Designing a minibinder against a LytTR family transcriptional regulator

The target is a LytTR family transcriptional regulator from Gramella crocea.

Target sequence: MVTSTIIHSSMERKEELASRIQMFFPQITISDFEFSREEIHNIIKFQKLQLLFIDASIPDLNYNILLSDLFKEKCEVILITKANNSDNKYCTHFGVSGLIYLPINTANIVVTIRTILQKINLLNSKLFVKEIEKASATENIVGIPTLSGIEYINTRNIIRCEGLQKCSRVITVDRKNIISSYSIGNFSELLKPYGFELVHRSHLINLAKVIRYSREGFIYLTDNSRVPLARRKKTEFLGLWSCL

Starting binder, 75 residues: GKEELLEEIYENAGRLSRRWQAAYYRAVAEGDEEGEREVARLSEIHDRLIEILLALEFEIMSLEEIRRALRELFG

Structure prediction before any mutation:
């Protein structure tokens, strides 16, 4: 059983989320705790929580401190946010493991939670390699927020992401101009388990799509594009790519 | 169509999750070995249902393929 709780100001939303989560993940225990804002920081001390679902817009809550404390306690955190809230600065915090959007989208919930449960299981298992080899065809699907809603894409079809000012462009084998409200930092965290590497402050690439790199500092990808490799990233990139 | 299949998936998911939790209680709280086997069995069925849901939502499988997969899983 995975111990969790939901912190949200709307009881209706909390119950709706709990029902949908438990419909597909009966192994998740959602405890009903009443927390004052001051008590939220102590949540893990009273219960050994492995997973926390928390509203991203609780007034006067210091999310930076909370998320850092939960990360230290190895509690996985899913932020609950509105689909149109692309500017939520906490979504890229290193302590955030995933995002669930309101209104409820079941595929978003299932993909996000399944990914996090695999991480929890890998941390508890000494047979890490065997678990990776059992990945299903749908395991590589991620949800990408766009202007028209959430676009679900197989990560194997993503070649690279390019950071823009407040959003990102996702380049795929079939679609070259998907604009997402996620920042490049959001994509770096989301796609990290799928073999993506942030090689420049504005460029996240799929290591499986690299053709070659040049002495001039450019990485060449299967879409015939080239991407600059930051000098600080050179040693790390060469090590990662040569191991593939 | 798709909405009808989603409703069928949700109904089955809810029913499987309740059975899973009942089996888990017998396995852990009452030490029932048959409960442990049931948890494992229901977990496999539940994983297959999740795959069907995602195949439907991501349009990886046609509606007819989804119907066939559900029939194979639940009879």
């Amino acid at each position: 059983m995975v111990t969790s709780t939901i912190i949200h100001s709307s009881m209706e939303r909390k119950e709706e989320l709990a029902s949908r989560i438990q419909m597909f993940f009966p192994q998740i225990t959602i405890s009903d705790f009443e927390f004052s804002r001051e008590e939220i920081h102590n949540i893990i001390k009273f219960q050994k929580l492995q997973l926390l679902f928390i509203d991203a817009s609780i007034p006067d809550l210091n999310y930076n401190i909370l998320l850092s404390d939960l990360f230290k306690e190895k509690c996985e955190v899913i932020l609950i946010t509105k689909a149109n809230n692309s500017d939520n600065k906490y979504c890229t915090h290193f302590g955030v493991s995933g995002l669930i959007y309101l209104p409820i989208n079941t595929a978003n919930i299932v993909v996000t939670i399944r990914t996090i449960l695999q991480k929890i299981n890998l941390l508890n298992s000494k047979l890490f390699v065997k678990e990776i080899e059992k990945a299903s065809a749908t395991e590589n699907i991620v949800g990408i927020p766009t202007l028209s809603g959430i676009e679900y894409i197989n990560t194997r079809n993503i070649i690279r992401c390019e950071g823009l000012q407040k959003c990102s462009r996702v380049i795929t084998v079939d679609r070259k101009n998907i604009i997402s409200s996620y920042s490049i930092g959001n994509f770096s965290e989301l796609l990290k388990p799928y073999g993506f590497e942030l090689v420049h402050r504005s460029h996240l690439i799929n290591l499986a799509k690299v053709i070659r790199y040049s002495r001039e500092g450019f990485i060449y990808l299967t879409d015939n594009s080239r991407v600059p490799l930051a000098r600080r990233k050179k040693t790390e990139f060469l090590g990662l790519w040569s191991c593939l | 169509g798709k909405e009808e299949l989603l409703e069928e998936i949700y109904e089955n998911a809810g029913r499987l999750s309740r059975r899973w939790q009942a089996a888990y209680y017998r396995a852990v709280a009452e030490g029932d070995e048959e409960g442990e086997r049931e948890v494992a069995r229901l977990s496999e069925i539940h994983d297959r249902l999740i795959e069907i849901l995602l195949a439907l939502e991501f349009e990886i499988m046609s509606l007819e393929e989804i119907r066939r997969a559900l029939r194979e899983l639940f009879g």

All structures and binding effects here are computed rather than measured, and they may be mistaken.

Can A13T, in the binder's first helix, be regarded as beneficial for engaging the target? Prediction: No, it is detrimental. Threonine lies against the target's M23 and F24, as alanine did, but neighboring contacts suffer. Binder I9 leaves F24, Y10 leaves M23, and S17 loses its hydrogen bond to the target's Q22 backbone. The branched side chain probably needs more room than this spot offers. The starting binder remains the parent sequence, the best design so far.

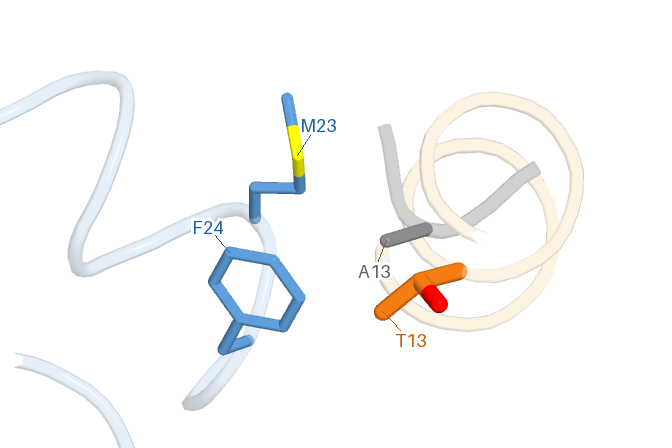
A13T beside target M23 and F24, with the old side chain gray, the new one orange and target residues blue. In every panel, a dashed line is a polar contact in that particular model; the discussion ignores those that don't recur across predictions.

Is binding impaired by Q21M, farther along that helix? Prediction: No, it is preserved. Methionine keeps glutamine's contact with target P26 and also reaches target M1. Binder H46 gains contact with P26 but loses a hydrogen bond to the target's F24 backbone, so the changes may cancel. Q21 stays.

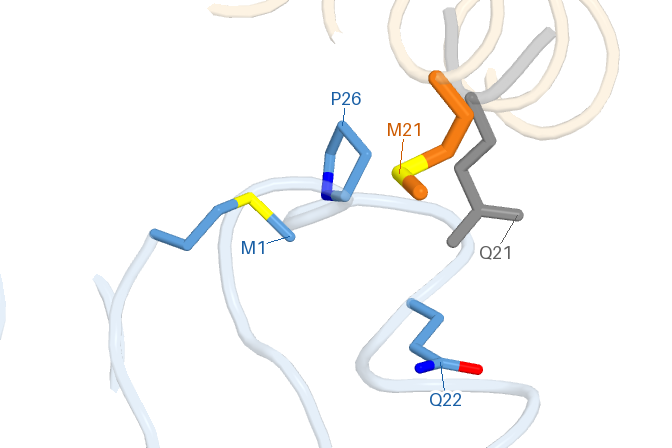
Q21M with target M1, Q22 and P26.

Does the A13V variant retain, exceed or fall short of the parent sequence's binding? Prediction: It falls short. Valine still meets target M23 and F24, but binder I9 slips off F24, and the hydrogen bonds from Y10 to target T106 and from S17 to the target's Q22 backbone disappear. Nonpolar valine is shaped much like threonine, which points to bulk rather than polarity as the trouble. A13 stays.

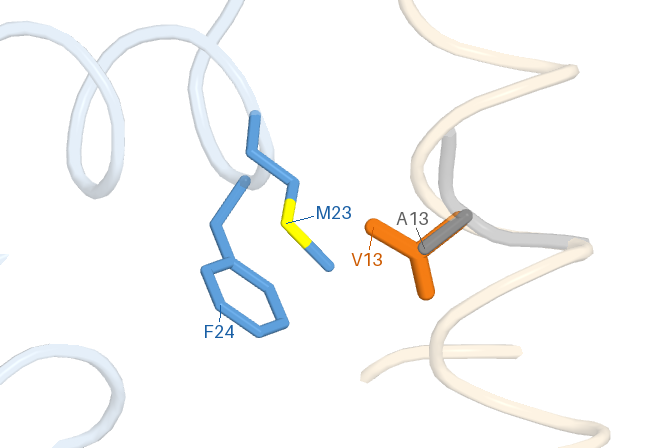
A13V with target M23 and F24, the old binder laid onto the new pose.

Would H46R, in the binder's second helix, outcompete the parent sequence for the target? Prediction: Yes, plausibly it would. Histidine rested against target F24 and hydrogen-bonded to the backbone of M23 and F24. Arginine gives these up for a hydrogen bond to Q27, in the adjoining target loop. Its long, flexible side chain may suit that polar partner, though the contacts alone do not explain why the trade pays. H46R joins the parent sequence.

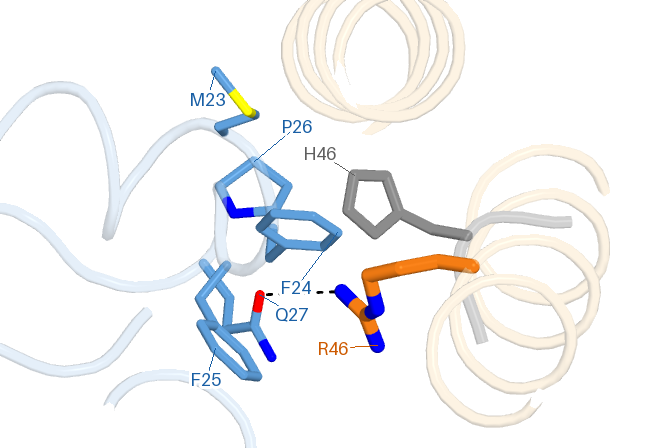
H46R with the target stretch from M23 to Q27.

Suppose someone swapped in W20V in the first helix. Would that be an upgrade for binding? Prediction: No, a large downgrade. Tryptophan spans the target's M1, P26 and Q27, whereas valine reaches only P26. Binder I50 gains contact with target F24, but I9 loses it, and S17 loses its hydrogen bond to the target's M23 backbone. The broad ring seems to cover a surface that a small side chain cannot. W20 stays.

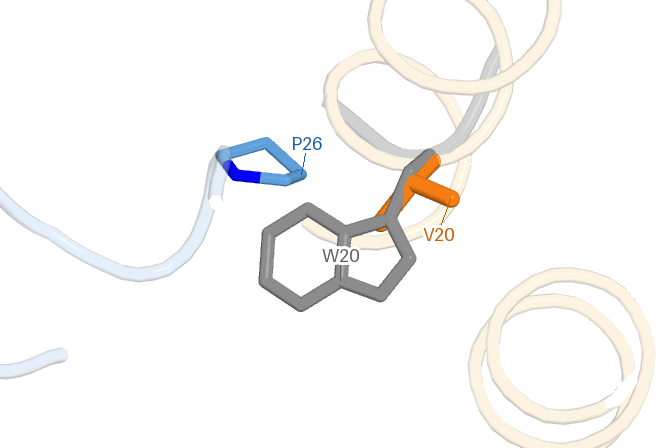
W20V with target P26, the old binder laid onto the new pose.

Is A13P deleterious to binding? Prediction: Yes, severely so. Proline still touches target M23 and F24, but the binder shifts. Although its R46 picks up F24, I9 loses that contact, and Y10 loses both M23 and its hydrogen bond to target T106. Proline lacks the backbone NH that a helix needs, so it probably adds distortion to crowding. A13 stays.

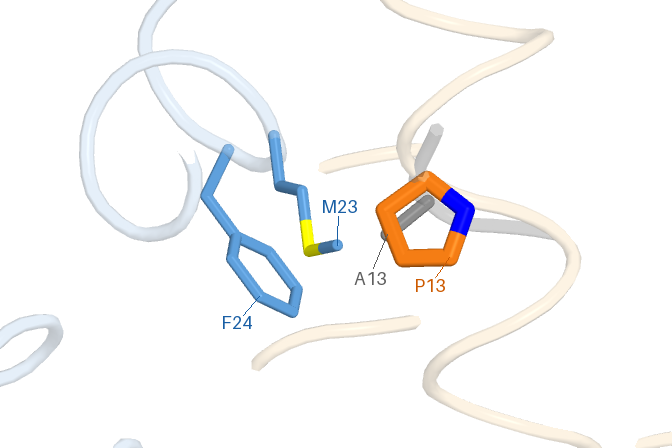
A13P with target M23 and F24, the old binder laid onto the new pose.

Can G14D, next door in the first helix, be regarded as beneficial? Prediction: No, it is inconsequential. Glycine and aspartate both merely graze target M23, and the new charge finds no partner. G14 stays.

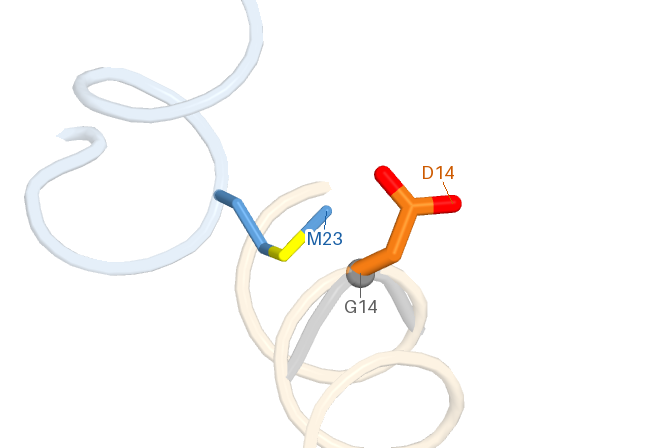
G14D with target M23, the old binder laid onto the new pose.

Is binding impaired by L53F in the second helix? Prediction: Not at all; it is enhanced. Leucine touched only target F24, while phenylalanine also reaches T106, A107 and V110. Binder I50 settles against F24 too, although Y10 loses its hydrogen bond to T106. The larger ring appears to fill a mostly nonpolar space between two target helices. L53F joins H46R in the parent sequence.

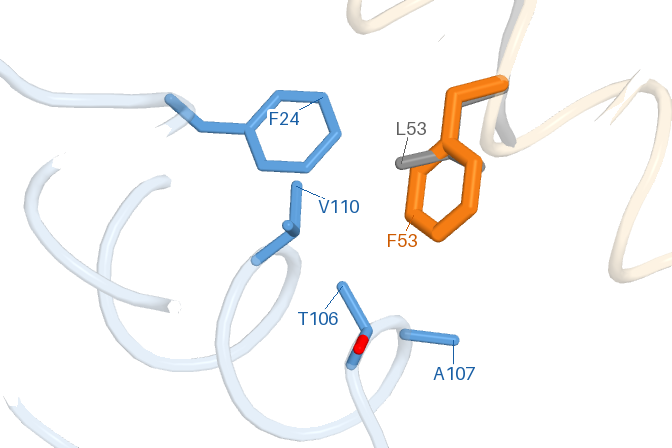
L53F with target F24, T106, A107 and V110, the old binder laid onto the new pose.

Does Y10F, in the first helix, retain, exceed or fall short of the parent sequence's binding? Prediction: It retains it. Phenylalanine covers the same target residues, M23, F24 and T106, though binder I9 loses touch with F24. Tyrosine's hydroxyl had already lost its hydrogen bond to T106, so the ring seems to be what counts. Y10 stays.

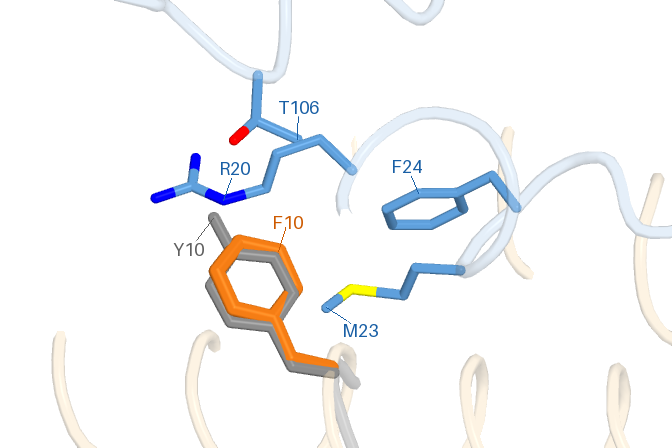
Y10F with target R20, M23, F24 and T106.

Would M61E, in the loop after the second helix, outcompete the parent sequence? Prediction: Plausibly not; they look evenly matched. Neither side chain makes lasting contact with the target, which probably explains why the added charge matters so little. M61 stays.

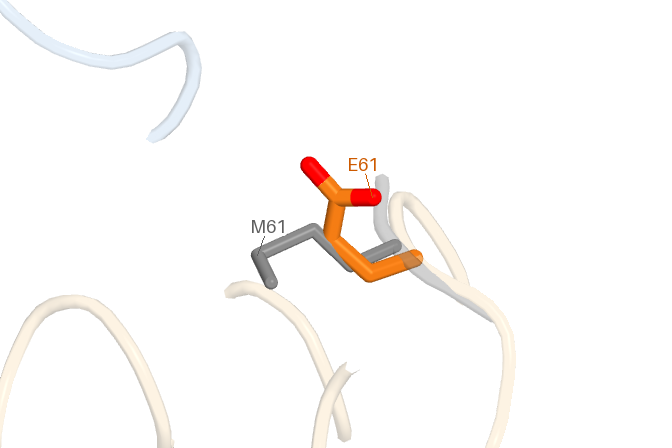
M61E, with no target residue near enough to draw.

Suppose someone swapped in R46Y. Would that be an upgrade? Prediction: No, a downgrade. Tyrosine trades the hydrogen bond to target Q27 for one to the M23 backbone, and leans against F24 and P26. Meanwhile binder S17 loses its own bond to M23 and its contact with P26, and I50 leaves F24. The rigid ring may displace its neighbors from the very residues it touches. R46 stays.

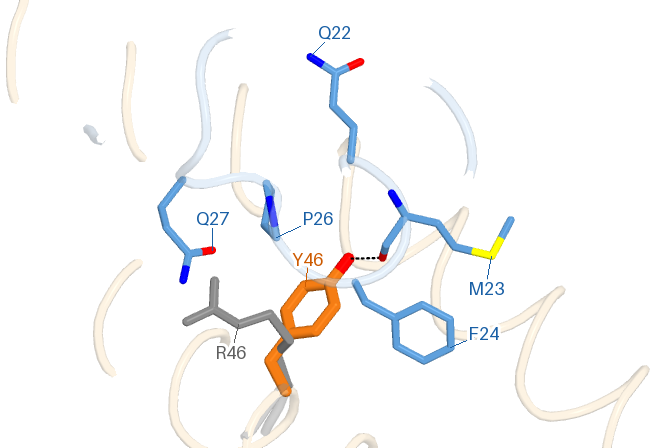
R46Y with target Q22, M23, F24, P26 and Q27.

Is S17A, in the first helix, deleterious to binding? Prediction: No, it is neutral. Serine hydrogen-bonds to the backbone of target Q22 and M23 and touches P26. Alanine loses those bonds but nestles against M23 and P26. That fit, along with alanine's preference for helices, may compensate. S17 stays.

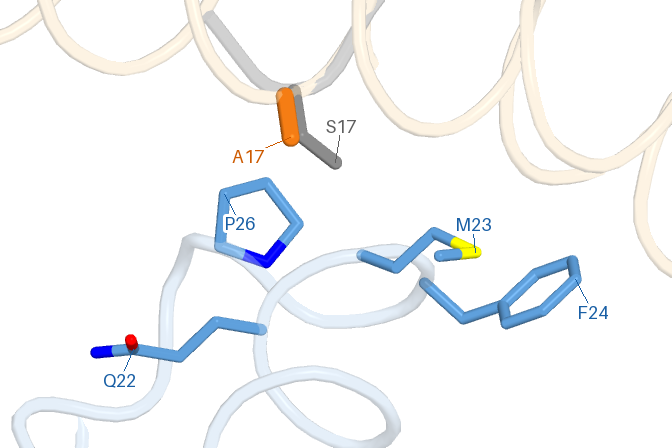
S17A with target Q22, M23, F24 and P26.

Can I60L, in the loop after the second helix, be regarded as beneficial? Prediction: No, it makes little difference. Isoleucine only brushes the target's A137, T138 and I141, and leucine makes no persistent contact, so there was apparently little to lose. I60 stays.

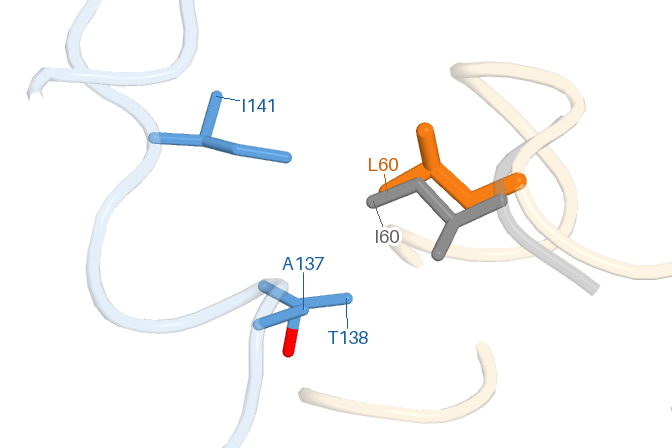
I60L with target A137, T138 and I141.

Is binding impaired by E3R, near the start of the first helix? Prediction: No, it is preserved. This replacement reverses a charge, but neither side chain engages the target in any sustained way. E3 stays.

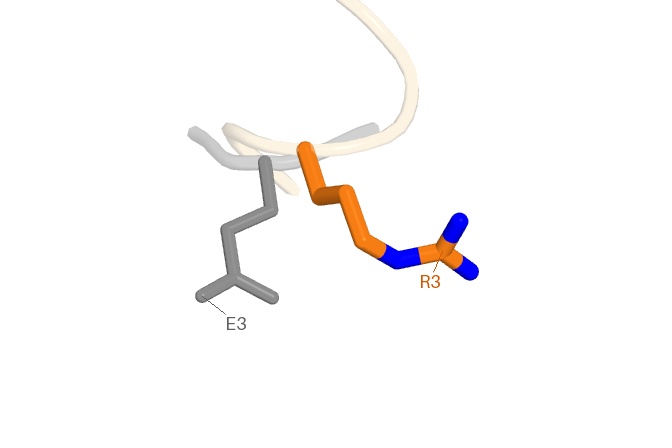
E3R, with no target residue near enough to draw.

Does E51R, in the second helix, retain, exceed or fall short of the parent sequence's binding? Prediction: It falls short. Glutamate touches and hydrogen-bonds to target S136, despite the like-charged E139 nearby. Arginine loses S136 and sits near the target's positive R114, and the binder shifts. Binder D47 gains a salt bridge to R114, and R46 gains contacts with target F24 and P26. However, L54 leaves target T138, and F58 leaves target I141 and Y152. Repulsion from R114 may drive the move. E51 stays.

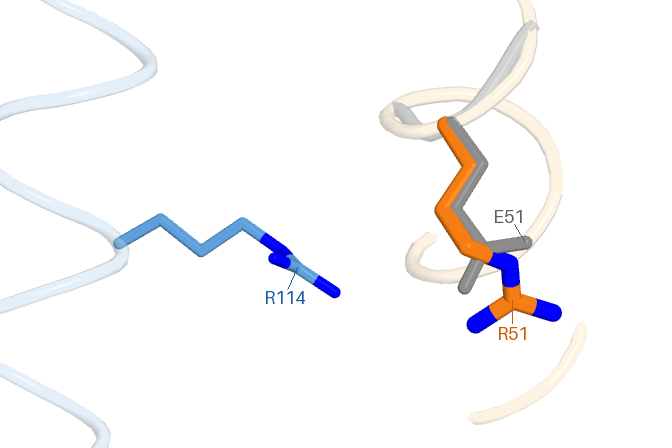
E51R with target R114, the old binder laid onto the new pose.

Would Y10H outcompete the parent sequence? Prediction: No, plausibly it would lose. Histidine keeps target M23 and F24 but no longer reaches T106. Since phenylalanine was tolerated, the likely problem is histidine's smaller, more polar ring. Y10 stays.

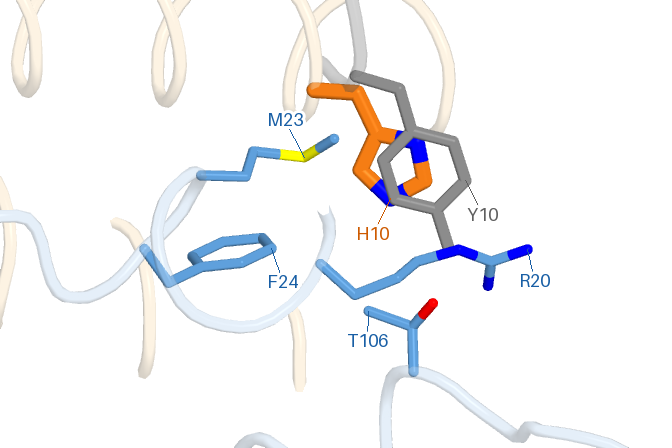
Y10H with target R20, M23, F24 and T106.

The best design overall is H46R/L53F. It is predicted to bind far better than the starting binder, and its interface is modelled with confidence.

Final sequence: GKEELLEEIYENAGRLSRRWQAAYYRAVAEGDEEGEREVARLSEIRDRLIEIFLALEFEIMSLEEIRRALRELFG

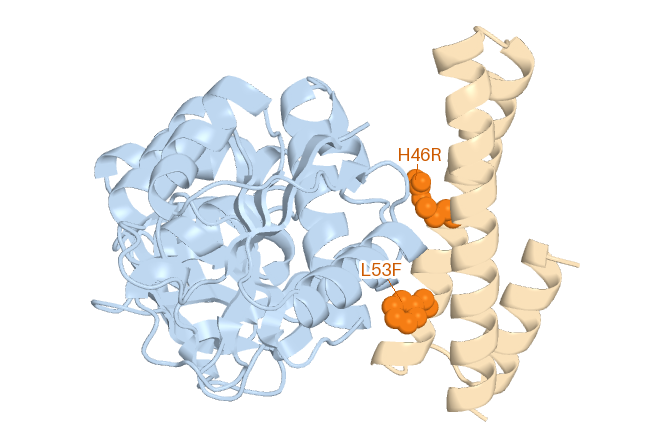
The final complex, with the target pale blue, the binder pale orange and the side chains changed by H46R/L53F as orange spheres.

The predictions favor a binder that surrounds the target's F24 with nonpolar side chains, here I9, Y10, A13, I50 and F53. Position 13 does best with little alanine. Position 10 prefers tyrosine or phenylalanine, and position 53 prefers phenylalanine, which extends to target T106, A107 and V110. Binder L54 and F58 continue the nonpolar surface toward target V111, I141 and Y152, though neither was varied.

Around the target's P26 and Q27, the predictions favor a broad tryptophan at binder position 20 and arginine at 46, while small serine or alanine serves at 17. Glutamate is preferred to arginine at 51, near target S136 and R114. The replacements tried at 3, 14, 21, 60 and 61 have little predicted effect. The choices to avoid are branched side chains or proline at 13, a small residue such as valine at 20, histidine at 10, tyrosine at 46 and a positive charge at 51.